The binder covered a patch of chorismate mutase from Rhodospirillales made up of a short exposed strand and the loops and helices around it. This surface mixed prolines and other nonpolar side chains with several arginines.

Target sequence: MPDNAPSLDELRREIDRLDDNIQDLLIQRTAAVERIGALKGDDTIYLRPGRQAEILRRLVARHHGRYPRVALIRLWNEMMGALVALQGPFTLAVYMPERGAGYLELARDQYGAYTPCTPFRSVGQVVRAVADGAATVGILPMPDREGVEPWWMTLTGESGDVPRVIARLPFAGPGIGRGDGTEAVAIARMPQEQTGCDRSWLVLETGDDVSRARLRSALAAAGLEPTQLAATEKSGDAWLHLAEISTFVAPDDRRVGLLLDRRQPVKRAVVLGGYAVPLRADDLND

Starting design, a 66-residue minibinder: SREERLRRAAEKYLRFQERYRAGYGFDDDDDDDFFLSDEDFRELYREFQQQPGYRNLYEFTQNFLR

In silico complex, binder last:
């Protein structure tokens, strides 16, 4: 051994000092979060999906060490979930049609293992729990997944208690929460937050015989470039189409009014919210 | 009775939380007693809402079962 090599005891004391520093920084971060919360008042929802996405994007982009980026994301999600819960009520309603479906794991990985969670066998139960305020966040299957009831159709009301889409899970890209690549949508009684790299969803109501090409044309003419037309369902005498838009669309976005021009095939349009675009596999590789 | 139903609902809720927090999977051999009916969940949640001093349903049910 070199004469100046550190002993095991010296290396253990160095780890102890590093752990103390990490704990002290966590304590300081907790205090800072509480001061920010105090500025916002008592009736504020403390969950910040947009800020969470921005923080994770920043940390992953600046990370140069050997600590795995996926593990880094998990650490921050656990910490941020605990801090949201410290500031006020924070509970989850999770779609669990069967054991091992993967949605519980996605919810835990995003919002923390200690955040209380209620499993429900149907998407309708999840939506209801969020709309009633019994849960803060609802976790639902992707709307284009085969065999899933079209829960997005129940979100077309415009009252303040109708949940909106706020996130897409996992934020670290497909396959992180389970080995099968399961993805989910998060809903809550709050608007989508803009992050600069977003997708938004619109529900478009039309009559019969409106082609996908005509819908894409109407969206493009309004400046609402679609990334996909994810789903279509009949509702009474009308058709409802779920369109994903390549940019953030605010609830009062002027472009939505352009869709409702009398010459266009769209009779009604509702902004359902959306999500910060998750990190890609390229972002997670060193 | 109503009290007895609330206690059973609280026990199911708490059992699920403990397993969920521990990171255990839920396999086919487990008893499916973890799921609450809509009625039981709503009654438990309503009981929680009437009790100030708890941050969430989990904290309430821990105390309710003491």
């Amino acid at each position: 051994m070199p004469d100046n090599a550190p002993s095991l005891d010296e290396l253990r004391r160095e780890i102890d000092r590093l752990d103390d520093n990490i704990q002290d920084l966590l304590i300081q971060r907790t205090a800072a979060v509480e001061r920010i919360g105090a500025l916002k008042g008592d009736d504020t929802i403390y969950l910040r999906p947009g800020r969470q996405a921005e923080i994770l994007r920043r940390l992953v982009a600046r990370h140069h060490g050997r600590y795995p980026r996926v593990a880094l994301i998990r650490l921050w999600n656990e910490m941020m979930g605990a801090l949201v819960a410290l500031q006020g009520p924070f509970t989850l309603a999770v779609y669990m049609p069967e054991r091992g479906a993967g949605y519980l794991e996605l919810a835990r990985d995003q919002y923390g293992a200690y955040t209380p969670c209620t499993p429900f066998r149907s998407v309708g139960q999840v939506v209801r729990a969020v709309a009633d305020g019994a849960a803060t966040v609802g976790i639902l299957p992707m709307p284009d997944r085969e065999g899933v009831e079209p829960w997005w159709m129940t979100l077309t009301g415009e009252s303040g208690d109708v949940p909106r889409v706020i996130a897409r899970l996992p934020f670290a890209g497909p396959g992180i929460g389970r080995g099968d690549g399961t993805e989910a949508v998060a809903i809550a009684r709050m608007p989508q937050e803009q992050t600069g790299c977003d997708r938004s969803w619109l529900v478009l109501e039309t009559g019969d015989d409106v082609s996908r090409a005509r819908l894409r044309s109407a969206l493009a003419a309004a400046g609402l470039e679609p990334t996909q037309l994810a789903a279509t369902e009949k509702s009474g005498d009308a058709w409802l189409h779920l369109a994903e838009i390549s940019t953030f669309v605010a609830p009062d976005d002027r472009r939505v009014g352009l869709l409702l021009d009398r010459r266009q095939p769209v009779k009604r349009a509702v902004v359902l919210g959306g999500y910060a675009v998750p990190l890609r596999a390229d972002d997670l590789n060193d | 009775s109503r009290e007895e139903r609330l206690r059973r609902a609280a026990e199911k809720y708490l059992r699920f939380q403990e397993r969920y927090r521990a990171g255990y999977g839920f396999d086919d051999d487990d008893d499916d007693d973890f799921f609450l009916s809509d009625e039981d969940f709503r009654e438990l949640y309503r009981e929680f809402q009437q009790q100030p001093g708890y941050r969430n349903l989990y904290e309430f049910t821990q105390n309710f079962l003491r």

The structures, and every gain, loss or lack of effect described here, were computational estimates, not measurements. The starting design could not be placed on the target with confidence. Each variant introduced replacements into the working design, the best binder up to that point, and was compared with it.

## Variant 1: position 21

The replacement p.Arg21Glu, in the binder's first helix, was predicted to impair binding and was discarded. It reversed the charge, but neither version had a reliable placement, so no contacts explained the decline.

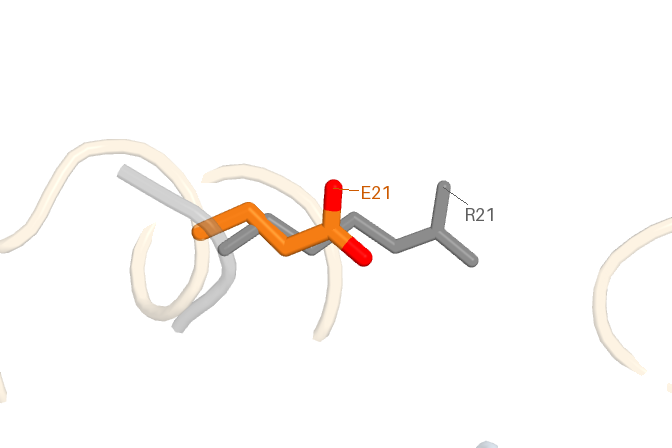
The p.Arg21Glu site, with the old binder overlaid on the new pose, the old side chain gray and the new one orange; target residues, blue in other close-ups, were too distant to draw. Dashes in these pictures mark polar contacts in a single prediction; some don't hold up in repeat predictions, and the text doesn't count them.

## Variant 2: position 21

At the same position, p.Arg21Met was predicted to improve binding and entered the working design. The binder now took a defined position, with its Met21 against target Tyr114 and Pro116. A flexible, nonpolar side chain probably suited these rings better than either charge had.

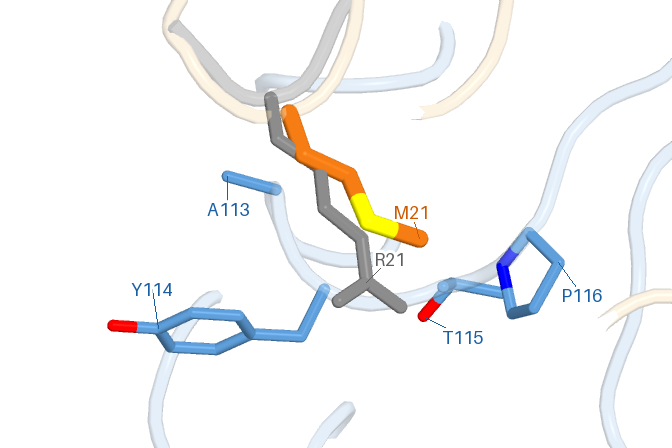
The p.Arg21Met site with target Ala113, Tyr114, Thr115 and Pro116.

## Variant 3: position 17

One helical turn earlier, p.Gln17Val was expected to hurt greatly and was rejected. Binder Gln17 had rested on target Pro116 and hydrogen-bonded to the backbone of target Cys117; with valine, the binding mode became uncertain. Valine's side chain cannot form hydrogen bonds, which may explain the loss.

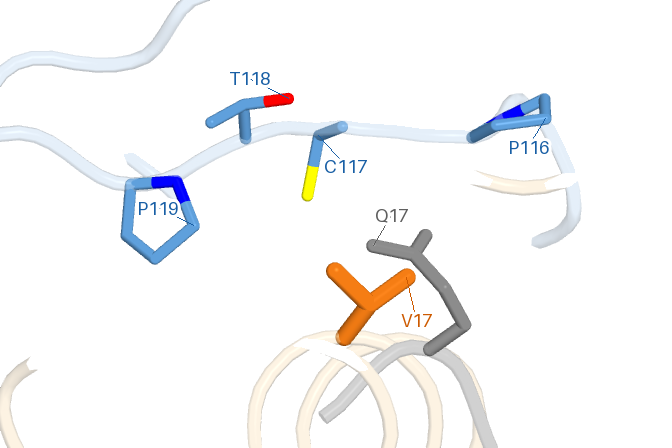
The p.Gln17Val site beside target Pro116 through Pro119.

## Variant 4: positions 35 and 58

The pair p.Phe35Ile + p.Tyr58Thr was predicted to be highly damaging and was dropped. Phe35, in a binder loop, had lain against target Met96, Pro119, Phe120 and Arg121, while Tyr58, in the binder's third helix, had covered target Pro116. No dependable placement remained. The smaller side chains plausibly buried less surface, although their separate effects were unknown.

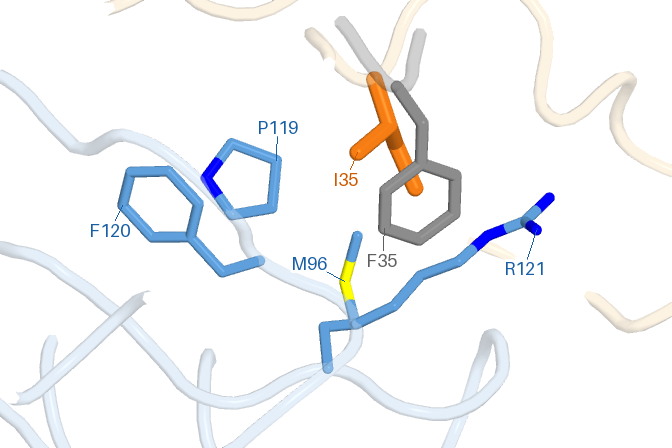
The p.Phe35Ile site with target Met96, Pro119, Phe120 and Arg121.

## Variant 5: position 28

The loop replacement p.Asp28Glu was predicted to be neutral and was not adopted. Binder Asp28 had grazed target Arg99, and the longer glutamate only brushed target Glu98 and Arg99. The charge was unchanged and the contact remained marginal.

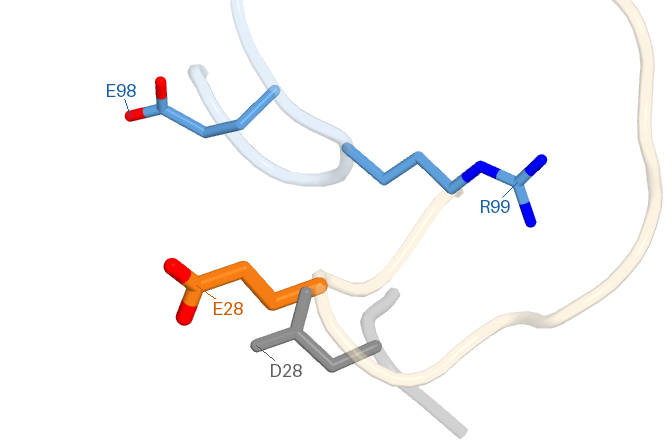
The p.Asp28Glu site near target Glu98 and Arg99.

## Variant 6: positions 26, 30 and 34

Together, p.Phe26Asp + p.Asp30Ala + p.Phe34Gln were predicted to weaken binding and were set aside. In the binder's loop, Phe26 had contacted target Met96 and Leu104 and shared a backbone-to-backbone hydrogen bond with target Gly100. Binder Asp30 had leaned on target Arg99 and bonded to it through its own backbone, while binder Phe34 had skimmed target Arg99 and Pro119. The variant lacked a clear binding mode, perhaps because aromatic rings had become polar groups, but no replacement was tested alone.

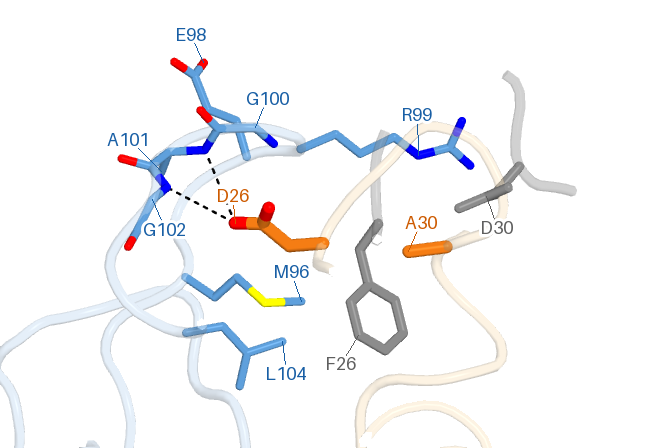
The p.Phe26Asp + p.Asp30Ala sites with target residues including Met96, Arg99, Gly100 and Leu104.

## Variant 7: position 20

In the first helix, p.Tyr20Trp was predicted to be tolerated without benefit, so tyrosine stayed. Tryptophan kept the contacts with target Leu104, Arg108 and Cys117, reached target Leu92 and Ala107, and hydrogen-bonded to the target backbone at Ala113 and Thr115. Elsewhere, binder Arg42 gained a salt bridge with target Asp132, but binder Phe26 and Asp30 lost their backbone hydrogen bonds to the target. These gains and losses may have cancelled.

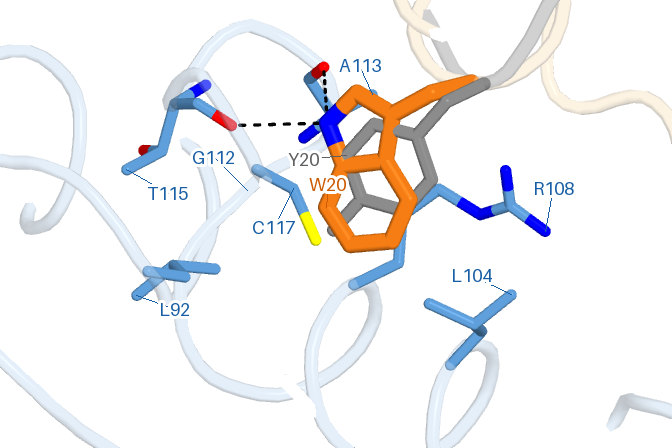
The p.Tyr20Trp site with target residues including Leu92, Leu104, Arg108 and Cys117.

## Variant 8: positions 21 and 42

Combining p.Met21Arg + p.Arg42Glu was predicted to be strongly deleterious, and neither was kept. Binder Met21 had covered target Tyr114 and Pro116, whereas Arg42, in the binder's second helix, had lacked a consistent partner. The binder again could not be placed reliably. Losing methionine was the likelier cause, given variant 2, though the charge reversal could have contributed.

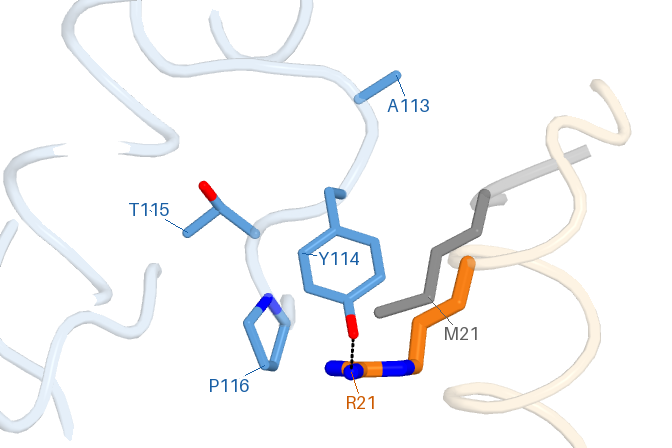
The p.Met21Arg site beside target Ala113 through Pro116.

## Variant 9: position 17

The replacement p.Gln17Tyr was predicted to impair binding severely and was rejected. Glutamine's contacts with target Pro116 and Cys117 gave way to an uncertain binding mode. Tyrosine can form hydrogen bonds, but its bulky ring probably fitted poorly so close to the target backbone.

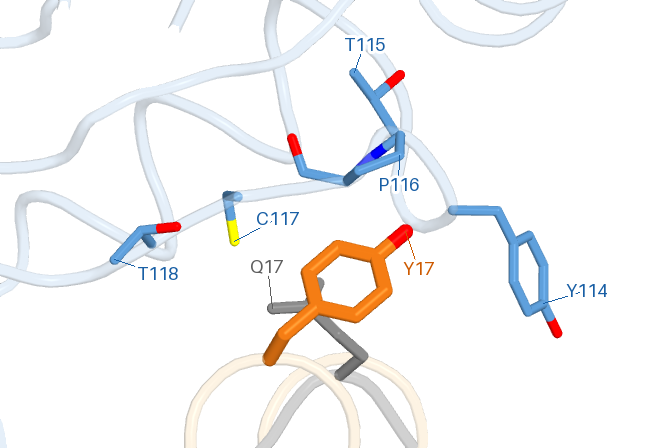
The p.Gln17Tyr site beside target Tyr114 through Thr118.

## Variant 10: positions 13 and 34

The pair p.Tyr13Asp + p.Phe34Tyr was expected to hurt considerably and was discarded. Tyr13, in the binder's first helix, had only grazed target Pro116 and Thr118, and binder Phe34 had made similarly faint contact with target Arg99 and Pro119. Such light contacts did not explain why the variant lost its defined placement.

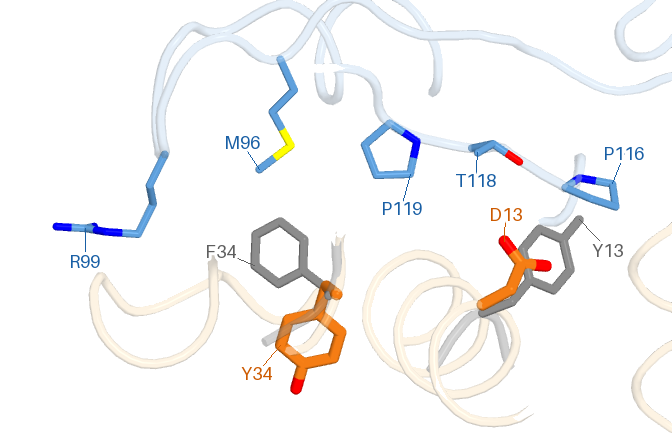
The p.Tyr13Asp + p.Phe34Tyr sites with target Met96, Arg99, Pro116, Thr118 and Pro119.

## Variant 11: position 17

The replacement p.Gln17Asn was predicted to strengthen binding and was carried forward. Like glutamine, asparagine rested on target Pro116 and hydrogen-bonded to the backbone of target Cys117, so the contacts alone did not explain the gain. One methylene shorter, it may have held the same amide in place at a smaller cost in flexibility. Valine and tyrosine had offered no amide at all.

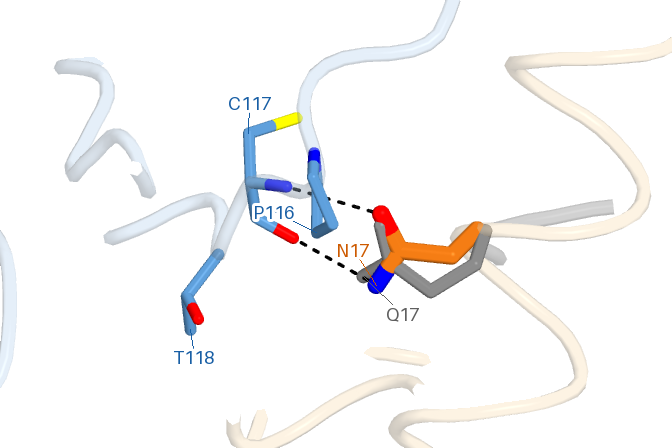
The p.Gln17Asn site with target Pro116, Cys117 and Thr118.

## Variant 12: positions 21, 41 and 54

The set p.Met21Arg + p.Phe41Tyr + p.Tyr54Phe was predicted to be damaging and was dropped. Binder Arg21 touched target Tyr114 and hydrogen-bonded to its backbone, but lacked methionine's contact with target Pro116. In the binder's second helix, Tyr41 met target Thr118, Phe120 and Ala134 just as phenylalanine had, and binder loop position 54 had no lasting contact either way. Reduced nonpolar packing at position 21 was therefore a plausible, though unisolated, cause.

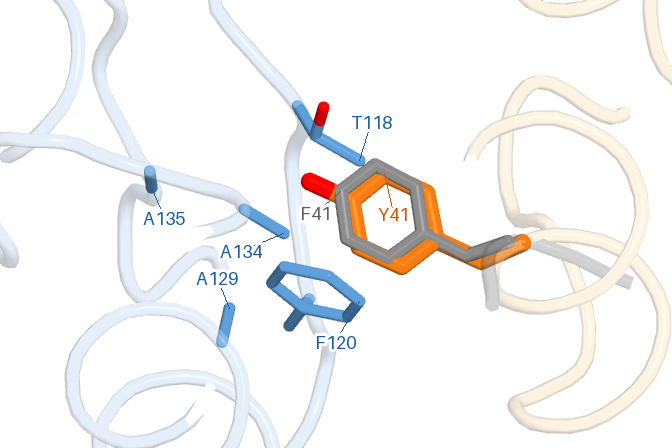
The p.Phe41Tyr site with target Thr118, Phe120, Ala129, Ala134 and Ala135.

## Variant 13: positions 20, 29 and 41

Introducing p.Tyr20Leu + p.Asp29Glu + p.Phe41Tyr was predicted to weaken binding, so the working design stood. Binder Leu20 and Tyr41 kept their predecessors' packing partners. Hydrogen bonds appeared from the backbone of binder Leu20 to target Arg108, and from the backbones of binder Phe26 and Glu29 to target Arg99. However, binder Phe26, Asp30 and Phe35 lost packing against target Met96, Arg99 and Phe120, respectively. Looser loop packing may have outweighed the new bonds.

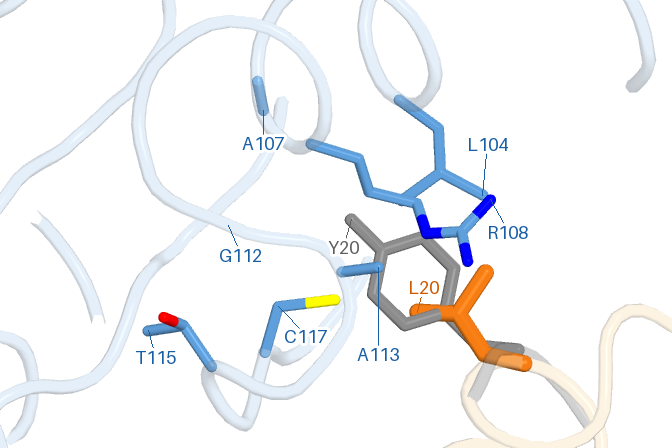
The p.Tyr20Leu site with target residues including Leu104, Ala107, Arg108 and Cys117.

## Variant 14: positions 13, 35 and 42

The combination p.Tyr13Lys + p.Phe35Tyr + p.Arg42Lys was predicted to be deleterious and was not retained. Binder Lys13 hydrogen-bonded to target Thr118 and the backbone of target Cys117. Binder Tyr35 kept the ring's contacts and added a hydrogen bond to the backbone of target Met96. Binder Arg42 had by now been lying against the like-charged target Arg128, whereas lysine found no regular partner. Meanwhile, binder Asn17 and Phe26 lost packing against target Pro116 and Met96, respectively. New hydrogen bonds must repay the cost of displacing water, and these apparently did not offset the lost packing.

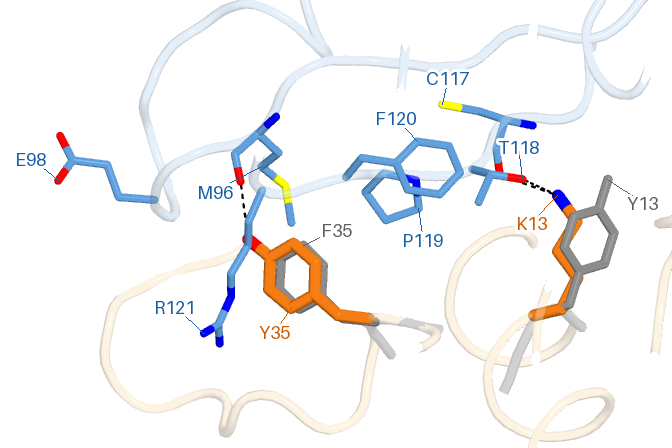
The p.Tyr13Lys + p.Phe35Tyr sites with target Met96, Glu98 and Cys117 through Arg121.

## Variant 15: positions 29, 31 and 34

The loop replacements p.Asp29Glu + p.Asp31Phe + p.Phe34Leu were predicted to be beneficial, and all joined the working design. Binder Asp31 had made no lasting contact, but phenylalanine settled against target Met96, Pro97, Glu98, Arg99 and Arg121 as a group, with Pro97 nearby though not yet a steady partner. Binder Leu34 traded faint contacts for packing against target Met96, and position 29 stayed unengaged. Binder Asp28 gained a salt bridge with target Arg99, and the backbone of binder Met21 bonded to target Arg108. In exchange, binder Phe26 left target Met96 and Leu104, and binder Asp30 stopped leaning on target Arg99. An aromatic ring suits methionine and the hydrocarbon stems of charged residues, but the gain could be assigned only to the whole set.

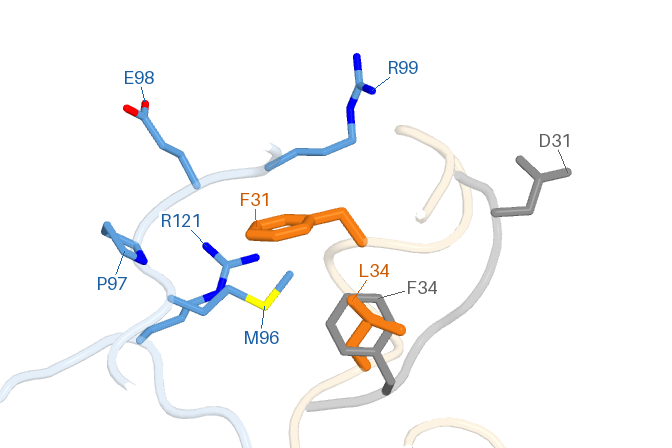
The p.Asp31Phe + p.Phe34Leu sites, with the old binder overlaid on the new pose, beside target Met96 through Arg99 and Arg121.

## Variant 16: positions 28 and 38

The pair p.Asp28Gly + p.Asp38Glu was expected to help, and both were kept. Glycine gave up the salt bridge with target Arg99. In the binder's second helix, Glu38 preserved aspartate's salt bridge with target Arg128 but lost its packing and hydrogen bond with target Gln125. Binder Phe31 gained contact with target Pro97, and the backbone of binder Glu29 bonded to target Arg99, while binder Met21 lost its bond to target Arg108. Glycine may have let the loop settle more closely, but these mixed changes gave no clear explanation.

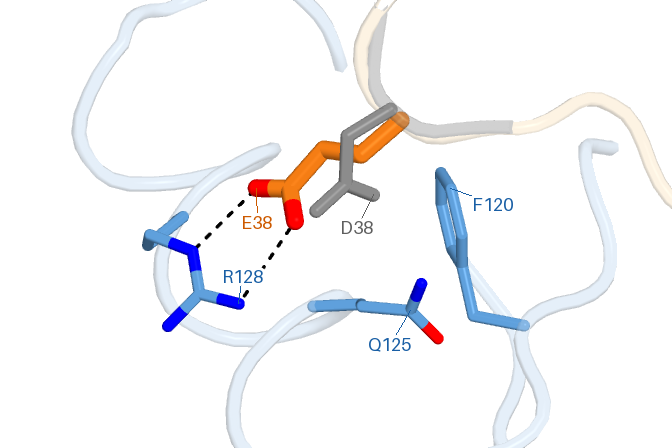
The p.Asp38Glu site with target Phe120, Gln125 and Arg128.

## The final design

Variant 16 was the best overall and was predicted to bind far better than the start. It carried p.Gln17Asn + p.Arg21Met + p.Asp28Gly + p.Asp29Glu + p.Asp31Phe + p.Phe34Leu + p.Asp38Glu, and its interface was modelled with confidence.

Final sequence: SREERLRRAAEKYLRFNERYMAGYGFDGEDFDDLFLSEEDFRELYREFQQQPGYRNLYEFTQNFLR

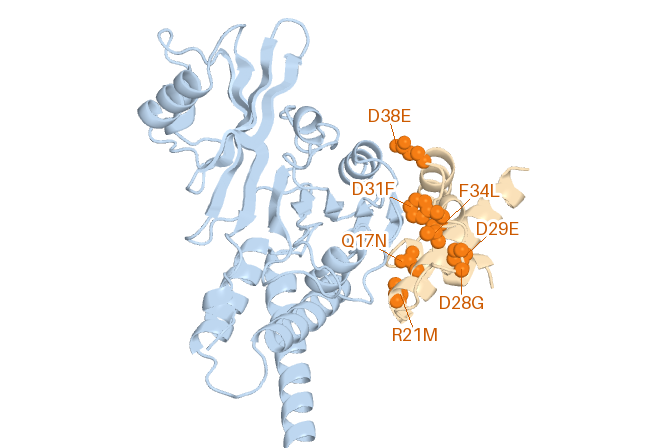
The final complex, with the target pale blue, the binder pale orange and side chains that differ from the start as orange spheres.

The predictions most clearly favored nonpolar methionine at binder position 21, against target Tyr114 and Pro116, and an amide at position 17, preferably asparagine, bonded to the backbone of target Cys117. Nearby, binder Phe16 and Tyr20 covered target Leu104 and Cys117, with tryptophan tolerated at position 20, and binder Tyr58 lay on target Pro116.

Support elsewhere came from combined replacements or final contacts alone. It favored phenylalanines at binder positions 31 and 35, around target Met96 and Arg121, aromatic rings at 41 and 45, near target Ala134, and acids at 32 and 38, paired with target Arg121 and Arg128, respectively. The predictions argued against arginine or glutamate at binder position 21, valine or tyrosine at 17 and, more tentatively, against giving up nonpolar packing for extra hydrogen bonds.